# Mutating a minibinder against a Thalassomonas transcriptional regulator

The target was a helix-turn-helix transcriptional regulator from Thalassomonas.

Target sequence: MSSAEQLLQFNESIRAEPLLPFTITPVKPVETLTAKELFFIHQLDKITAEHHHDLLFNSSVAAKLLATSQRQLHRKLTQLFQKNFTQYLGQYRLARALPLLKTGLQIVLICDMVGFSSPSYFAKCFKKTYGITPKQFQQGKR

Starting binder sequence: EIILEFLEAAYERFQRALKKAVERSKERGRSEEEIDYIIEIYEDQFIRNVKITLKRLLKHERRRQ

Predicted structure:
């Protein structure tokens, strides 16, 4: 698939998927979530927003901040997102990069701001998730 | 300049997401109280994410000076 076709596909996928209150979309639509589910998802988003830039942030730290066990955290991540913590955090970091990329800020700085240790790894994960490189996304801002 | 571009992009994303969540919640028949809670969550998430990102942008500017 050409770079132009990849960019068009990515832009269509962003437009087709509604933006939700949570950086990472749960598998159930927001309008079907119970109050308990909304509370957990909100608290998880909150601590991840505060800590995703920190390379030392992991499932152990997250479980402590949520006053739960790592086992319970894993169970809820699987139930609500069909992800483990590493997948949740990695995709969280990539999603937080999207509005920064639209500013034209240097990709190496964005990588650091969202908690990726390596710009090459960031670009690889970004392309795997969104189908285009961060540079291609930034250029397609127009 | 960078700050303004970030705020514009973040606000557009926030507005679109909130509008759709409210519309879908009304279609499902959720109460006004439940919808108000959803709005509160969206607003809290938006404000928190903006504050965190601005702190990082400002810290980066000081290091370059």
């Amino acid at each position: 698939m050409s770079s132009a076709e990849q960019l068009l596909q990515f832009n269509e996928s962003i437009r087709a998927e509604p933006l939700l209150p949570f950086t990472i979309t749960p598998v159930k639509p927001v309008e079907t979530l119970t109050a308990k589910e909304l509370f957990f998802i909100h608290q998880l988003d909150k601590i991840t927003a505060e800590h995703h830039h920190d390379l030392l942030f992991n499932s152990s730290v997250a479980a402590k901040l949520l006053a739960t066990s790592q086992r319970q955290l894993h169970r809820k991540l699987t139930q609500l997102f069909q992800k483990n913590f590493t997948q949740y955090l990695g995709q969280y970091r990539l999603a937080r990069a999207l509005p920064l990329l639209k500013t034209g800020l240097q990709i190496v700085l964005i990588c650091d701001m969202v908690g990726f240790s390596s710009p090459s790894y960031f670009a690889k994960c970004f392309k795997k998730t969104y189908g285009i490189t961060p540079k291609q996304f930034q250029q397609g801002k127009r | 300049e960078i700050i303004l571009e970030f705020l514009e992009a973040a606000y557009e994303r926030f507005q679109r997401a909130l509008k759709k969540a409210v519309e879908r919640s009304k279609e499902r028949g959720r109460s006004e109280e439940e919808i108000d809670y959803i709005i509160e969550i969206y607003e809290d998430q938006f404000i928190r994410n903006v504050k965190i990102t601005l702190k990082r942008l400002l810290k980066h500017e000081r290091r370059r000076q």

All structures and binding effects described here were predicted by computation, and none was measured in a laboratory.

Trial 1. The starting binder was the first template, the design to be mutated and compared against. Arg13 to Gln in its first helix and Glu61 to Leu in its second gave a much higher predicted affinity. Arg13 had rested against target Leu19, which Gln13 only grazed, and position 61 had no lasting target contact in either form. These contacts did not explain the gain, but others appeared: binder Ile2 and Leu57 met target Leu105, and binder Arg56 hydrogen-bonded to the backbone of target Met113. The benefit may therefore have been indirect. Both mutations entered the template.

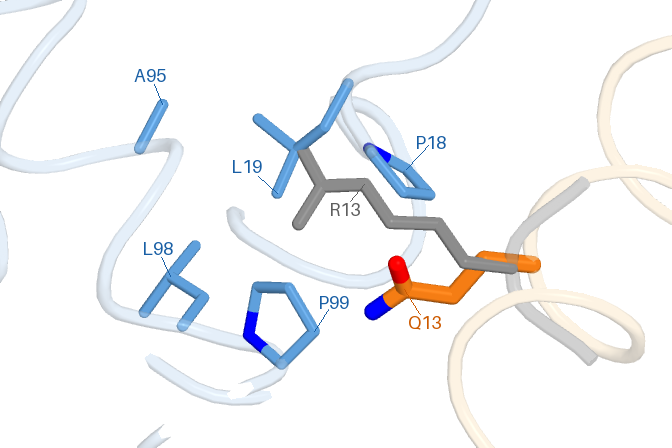
Arg13 to Gln near target Pro18, Leu19, Leu98 and Pro99, with the old side chain in gray, the new one in orange and target residues in blue. Here and below, any dashes link polar atoms that lie close in one sampled model; the text counts only contacts that most of the models share.

Trial 2. Ile2 to Pro and Phe6 to Tyr, both early in the first helix, made the design less likely to bind, by the model. Pro2 kept target Leu105 but lost Thr103, and Tyr6 kept target Pro99 but lost Leu100. Thinner coverage of this largely nonpolar patch probably outweighed a new contact between binder Ala17 and target Leu20, though neither mutation could be blamed alone. The template stayed as it was.

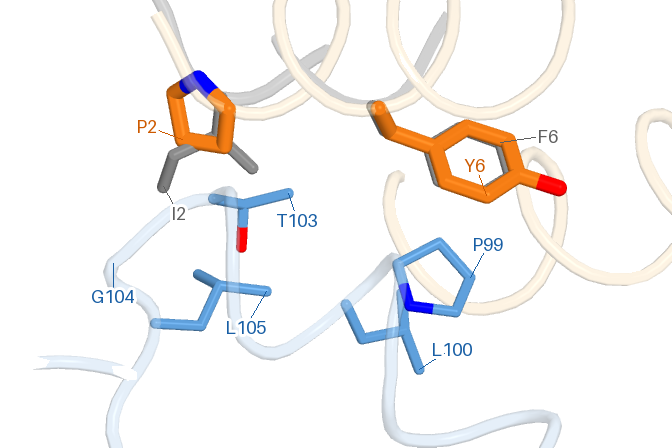
Phe6 to Tyr and Ile2 to Pro beside target Pro99, Leu100, Thr103 and Leu105.

Trial 3. With Ile2 to Gly, Glu5 to Asp and Ala21 to Ser, all in the first helix, predicted affinity was far lower. In the template, Ile2 lay against target Thr103 and Leu105, Glu5 also met Thr103, and Ala21 brushed target Val30. The variant could not be placed reliably, so its contacts were unknown. Removing one side chain and shortening another may have loosened the start of the helix, and all three replacements have a lower helix propensity. None was kept.

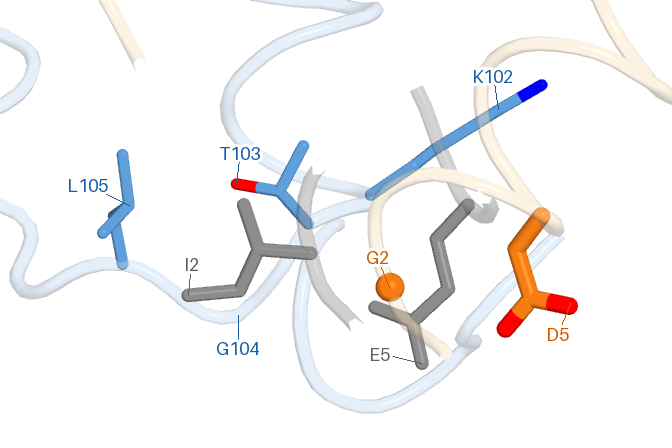
Ile2 to Gly and Glu5 to Asp with target residues Lys102 through Leu105.

Trial 4. Lys20 to Leu and Arg24 to Tyr in the first helix came with Arg56 to Lys in the second. By the model, binding became much less likely, and the template was retained. Lys20 had scarcely reached target Ala16, Arg24 had leaned on target Glu31, and Arg56 had touched target His53 and Met113 while bonding to the latter's backbone. Lysine lacks arginine's broad guanidinium group and might not have reproduced that arrangement, but without a trustworthy complex the cause remained open.

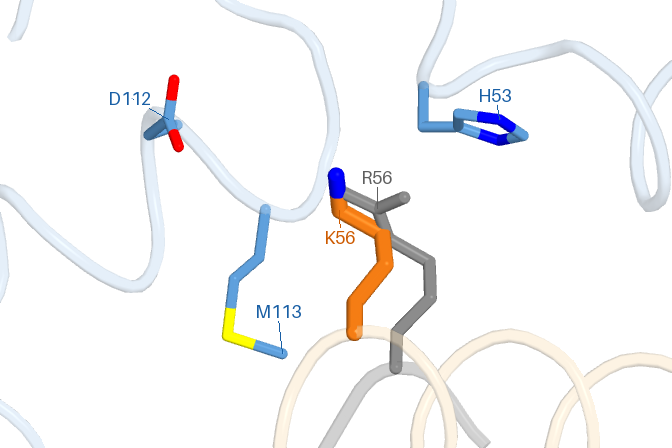
Arg56 to Lys near target His53, Asp112 and Met113.

Trial 5. Phe6 to Ile and Ser25 to Thr in the first helix, with Phe46 to Val in the second, lowered predicted affinity sharply. The Phe6 ring had covered target Pro99 and Leu100, whereas Ser25 and Phe46 had only skimmed target Glu31 and Leu20, respectively. No dependable binding mode emerged. Plausibly, losing the rings cost packing, and the new side chains, all branched next to the backbone, suited the helices poorly. The mutations were dropped.

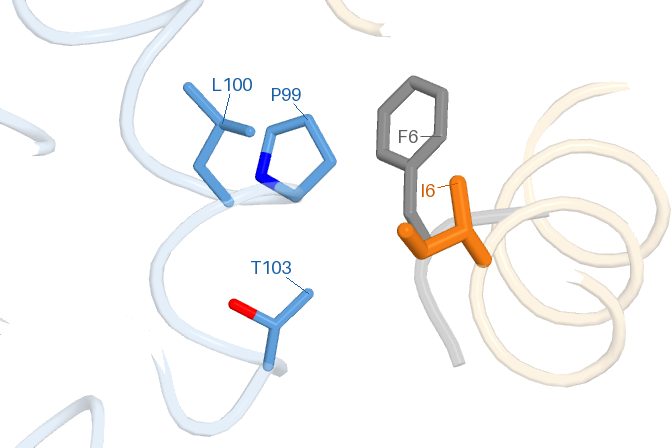
Phe6 to Ile, with the variant laid onto the template's pose, beside target Pro99, Leu100 and Thr103.

Trial 6. A design carrying Ala21 to Lys in the first helix and Leu57 to Phe in the second was far less likely to bind, by the model. Ala21 had sat just within reach of target Val30, and Leu57 had nestled against target Leu105 and Met113. Both replacements were larger, so crowding was possible, but the variant's placement was too uncertain to show it. The template did not change.

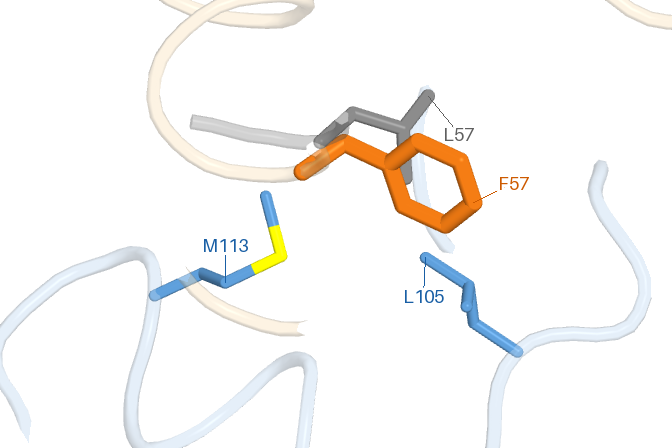
Leu57 to Phe, superimposed on the template's pose, with target Leu105 and Met113.

Trial 7. The second helix received Ile41 to Phe and Arg48 to Trp, and predicted affinity came out much lower. Phe41 still met target Leu38 and His42 but missed Phe22. Arg48 had lain against target Lys46 and Ala49, close to the lysine's like charge but salt-bridged to target Glu50. Trp48 stayed on Lys46 and bonded to its backbone, while giving up Ala49 and the salt bridge. Farther away, binder Arg24, Arg28 and Arg30 lost contacts along target Glu31 to Leu33, suggesting that the bulky rings disturbed the wider fit. Neither was adopted.

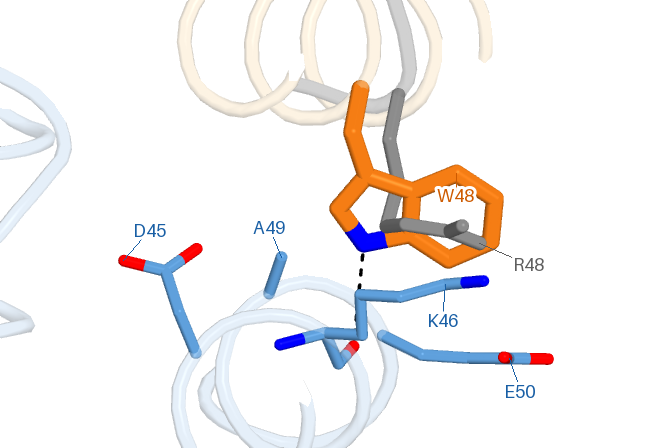
Arg48 to Trp among target Asp45, Lys46, Ala49 and Glu50.

Trial 8. Phe46 to Leu and Ile52 to Val, both in the second helix, left the design less likely to bind, by the model. Position 46 lost its faint contact with target Leu20, and Val52 hardly reached target Ala49 and Glu50, where isoleucine had fitted snugly. A hydrogen bond from binder Asn49 to target Arg96 also disappeared. The smaller side chains apparently left the middle of the interface underfilled, and the template stood.

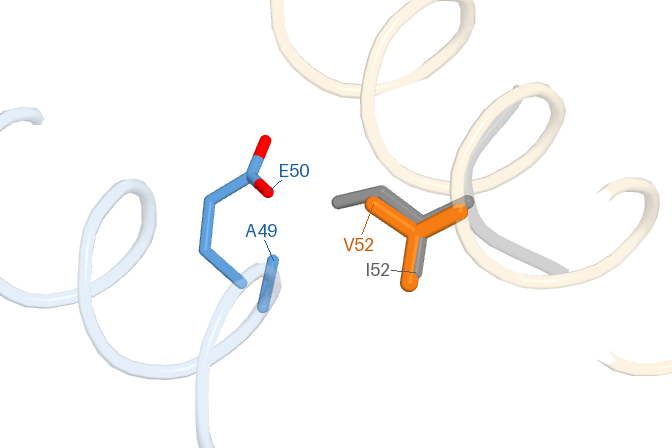
Ile52 to Val opposite target Ala49 and Glu50.

Trial 9. After Phe14 to Met in the first helix and Phe46 to Glu in the second, predicted affinity was far lower. Both rings had only grazed target Leu20. Met14 made no lasting target contact, while Glu46 formed a salt bridge with target Arg96. The binder shifted, gaining contacts such as an Asn49 hydrogen bond to target Asp45, but losing the packing of its Arg24 and Asp44 against target Glu31 and His42. The rings may have supported the binder's own fold in a way that a salt bridge could not replace. Both mutations were discarded.

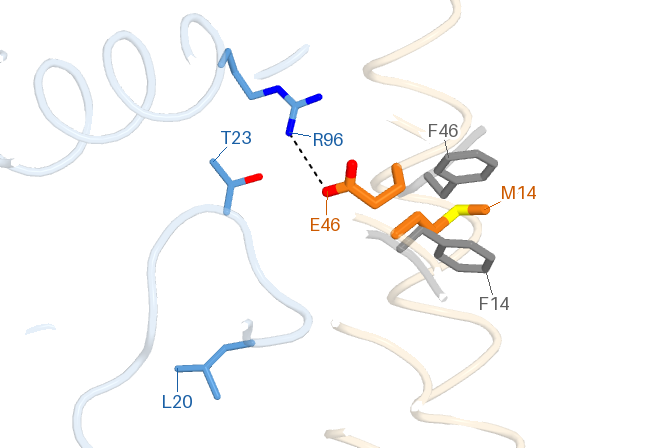
Phe46 to Glu and Phe14 to Met with target Leu20, Thr23 and Arg96.

Trial 10. Asn49 to His and Thr53 to Asp, a turn apart in the second helix, made the design much more likely to bind, by the model. Asn49 had touched and hydrogen-bonded to target Arg96. His49 remained against that arginine, bonding to it through the binder's backbone, and added hydrogen bonds to target Asp45 and Tyr92. Position 53 exchanged packing against target Leu100 for a salt bridge with Arg96. Together they seemed to complement this polar cluster well enough to outweigh the lost bond from binder Arg56 to target Met113. This design became the template.

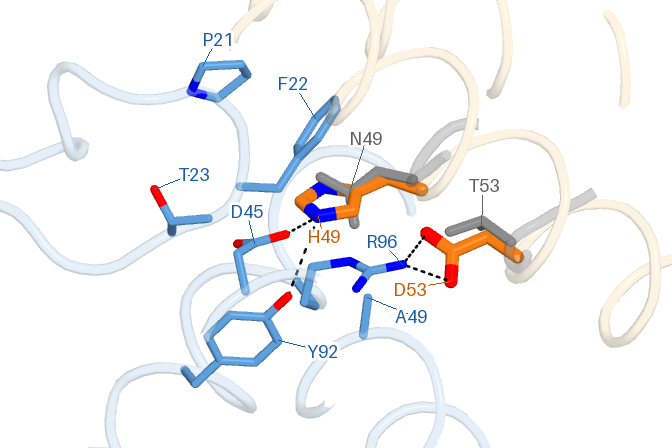
Asn49 to His and Thr53 to Asp amid target Pro21, Phe22, Asp45, Tyr92 and Arg96.

Trial 11. Pairing Arg16 to Tyr in the first helix with Arg56 to Ile in the second lowered predicted affinity. Arg16 had no regular target partner, and Tyr16 merely brushed target Glu17. Ile56 preserved the contact with target His53 and added Met113, so the contacts did not account for the decline. Replacing charged, probably exposed side chains with more hydrophobic ones may have carried its own cost. The template was kept.

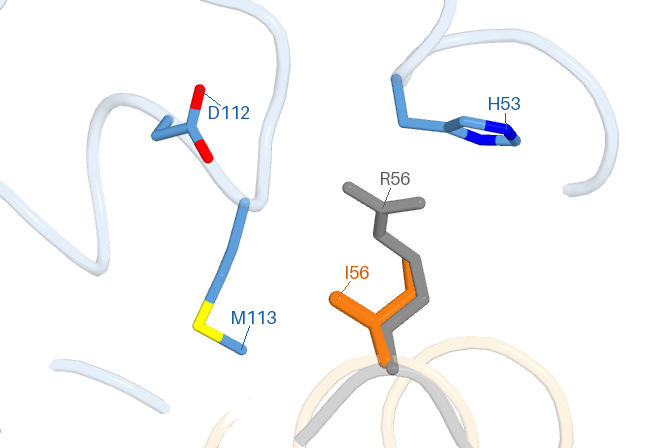
Arg56 to Ile alongside target His53, Asp112 and Met113.

Trial 12. Glu5 to Tyr in the first helix and His49 to Tyr in the second produced a much lower predicted affinity. Glu5 had touched target Thr103 and bonded to the backbone of target Gly104, whereas Tyr5 only skimmed target Lys102 and Thr103. Tyr49 still lay against target Arg96, but the hydrogen bonds to Asp45, Tyr92 and Arg96 were gone. New packing of binder Ile41 and Gln45 against target Phe22 and Pro21 did not compensate. Tyrosine probably could not match the bonding geometry at either site, and neither mutation went forward.

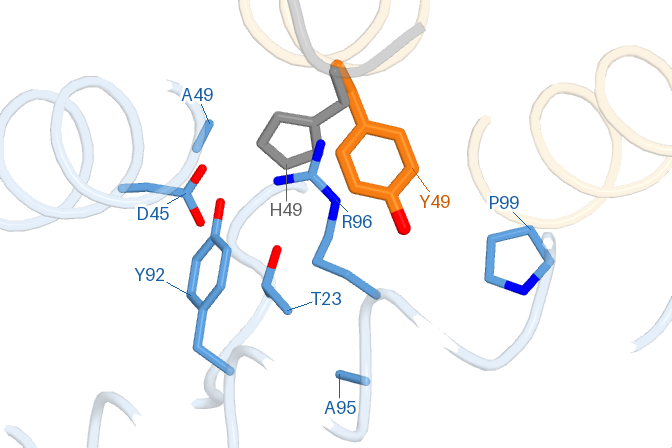
His49 to Tyr surrounded by target Thr23, Asp45, Tyr92 and Arg96.

Trial 13. Phe6 to Tyr returned in the first helix, now with Ile41 to Val and Gln45 to Met in the second. Predicted affinity was higher. This time Tyr6 held both target Pro99 and Leu100, and Val41 preserved the contacts with target Leu38 and His42. Met45 kept target Asp45 and also reached Thr23. Elsewhere, binder Ile38 met target Leu38, binder Tyr42 met target Val30, and binder His49 bonded to the backbone of target Pro21. A smaller valine and a flexible, nonpolar methionine may have let the helix settle more closely, although no mutation was tested alone. All three joined the template.

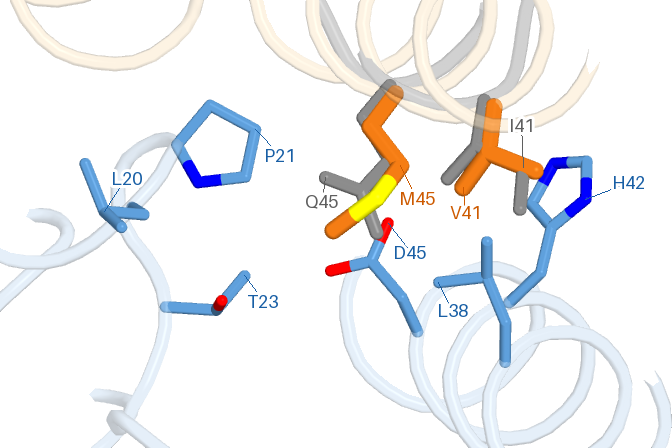
Gln45 to Met and Ile41 to Val facing target Pro21, Thr23, Leu38, His42 and Asp45.

Trial 14. With Arg28 to Ala in the first helix, and Ile38 to Val and Arg64 to Met in the second, the design was about as likely to bind as before, by the model. Ala28 kept target Glu31 but lost Thr32, Val38 made only glancing contact with target Val30 and Leu38, and Met64 lost arginine's light touch on target Gln106 and Leu109. These peripheral contacts appeared to contribute little. The template remained in place.

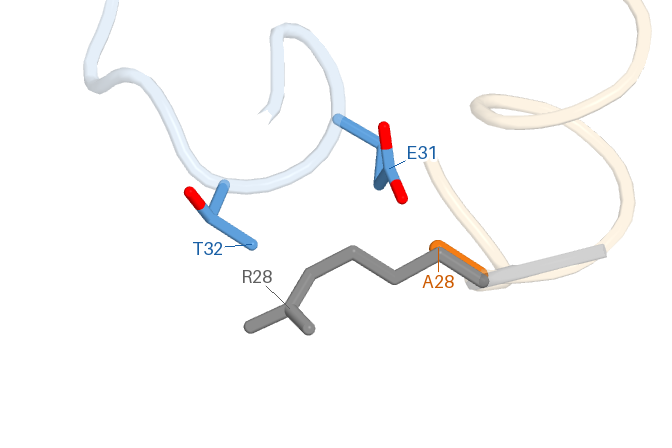
Arg28 to Ala next to target Glu31 and Thr32.

Trial 15. Ser25 to Leu in the first helix and Phe46 to Tyr in the second left predicted affinity essentially unchanged. Leu25 settled against target Val30 and Glu31, where serine had hardly reached Glu31, and binder Arg24 also gained Val30. However, binder Tyr46 and Gln13 came away from target Phe22, binder Arg28 lost target Thr32, and binder Arg30 lost its bond to target Leu33. Gains and losses may have cancelled, and the mutations were not retained.

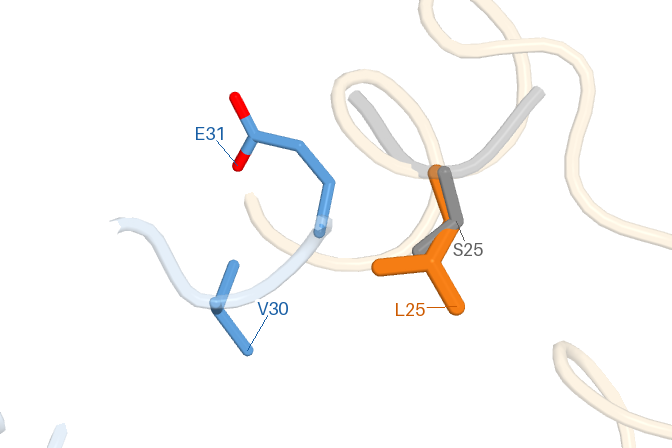
Ser25 to Leu beside target Val30 and Glu31.

Trial 16. Ala21 to Ser and Ser25 to Pro in the first helix, plus Asp44 to Lys in the second, made binding less likely, by the model. Ser21 still grazed target Val30, while Pro25 lost the faint contact with target Glu31. Lys44 touched target His42 without the hydrogen bond that aspartate had made. Other changes were mixed: binder Arg28, for example, gained a salt bridge to target Glu31 but lost Thr32. The missing hydrogen bond and a helix-disrupting proline were both plausible causes. The template was left unchanged.

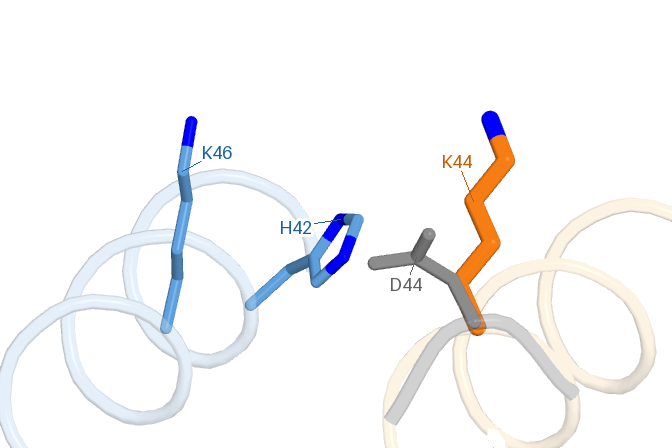
Asp44 to Lys near target His42 and Lys46.

The best design was the template from trial 13, with a predicted affinity far higher than the starting binder's and a confidently modelled interface. It carried Phe6 to Tyr, Arg13 to Gln, Ile41 to Val, Gln45 to Met, Asn49 to His, Thr53 to Asp and Glu61 to Leu.

Final binder sequence: EIILEYLEAAYEQFQRALKKAVERSKERGRSEEEIDYIIEVYEDMFIRHVKIDLKRLLKHLRRRQ

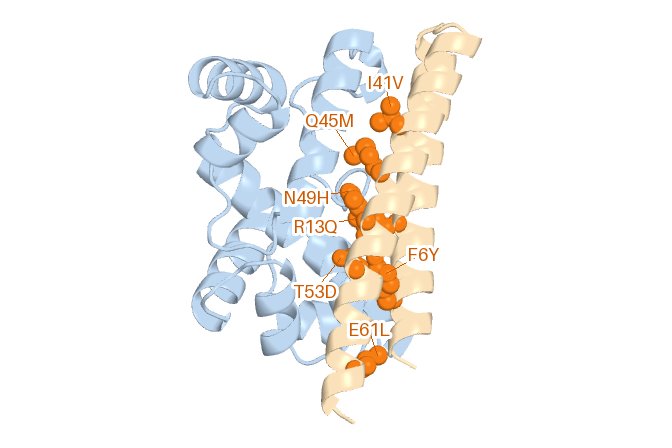
The whole final complex, with the target in pale blue, the binder in pale orange and the side chains that differ from the start as orange spheres.

Against this target, the predictions favored a well-matched polar center on the binder's second helix. Histidine at 49 hydrogen-bonded to target Asp45, Tyr92 and the Pro21 backbone, and aspartate at 53 paired with target Arg96. Farther out, binder Asp44 bonded to target His42, while binder Glu5 and the loop residue Arg30 held the target's backbone.

Around that center, the predictions favored nonpolar side chains of moderate size: binder Val41 against target Leu38 and His42, Met45 against target Thr23 and Asp45, Ile52 against target Ala49, and Leu57 against target Leu100 and Met113. They also favored isoleucine at binder position 2, an aromatic ring at 6 over target Pro99 and Leu100, aromatic rings at 14 and 46, and arginines at 48 and 56.

The predictions disfavored designs with larger rings at binder positions 41, 48, 49 or 57, smaller side chains at 2 or 52, reversed charge at 44, or glycine or proline in the first helix. Because every trial combined mutations, each of these preferences remained an inference about the individual position.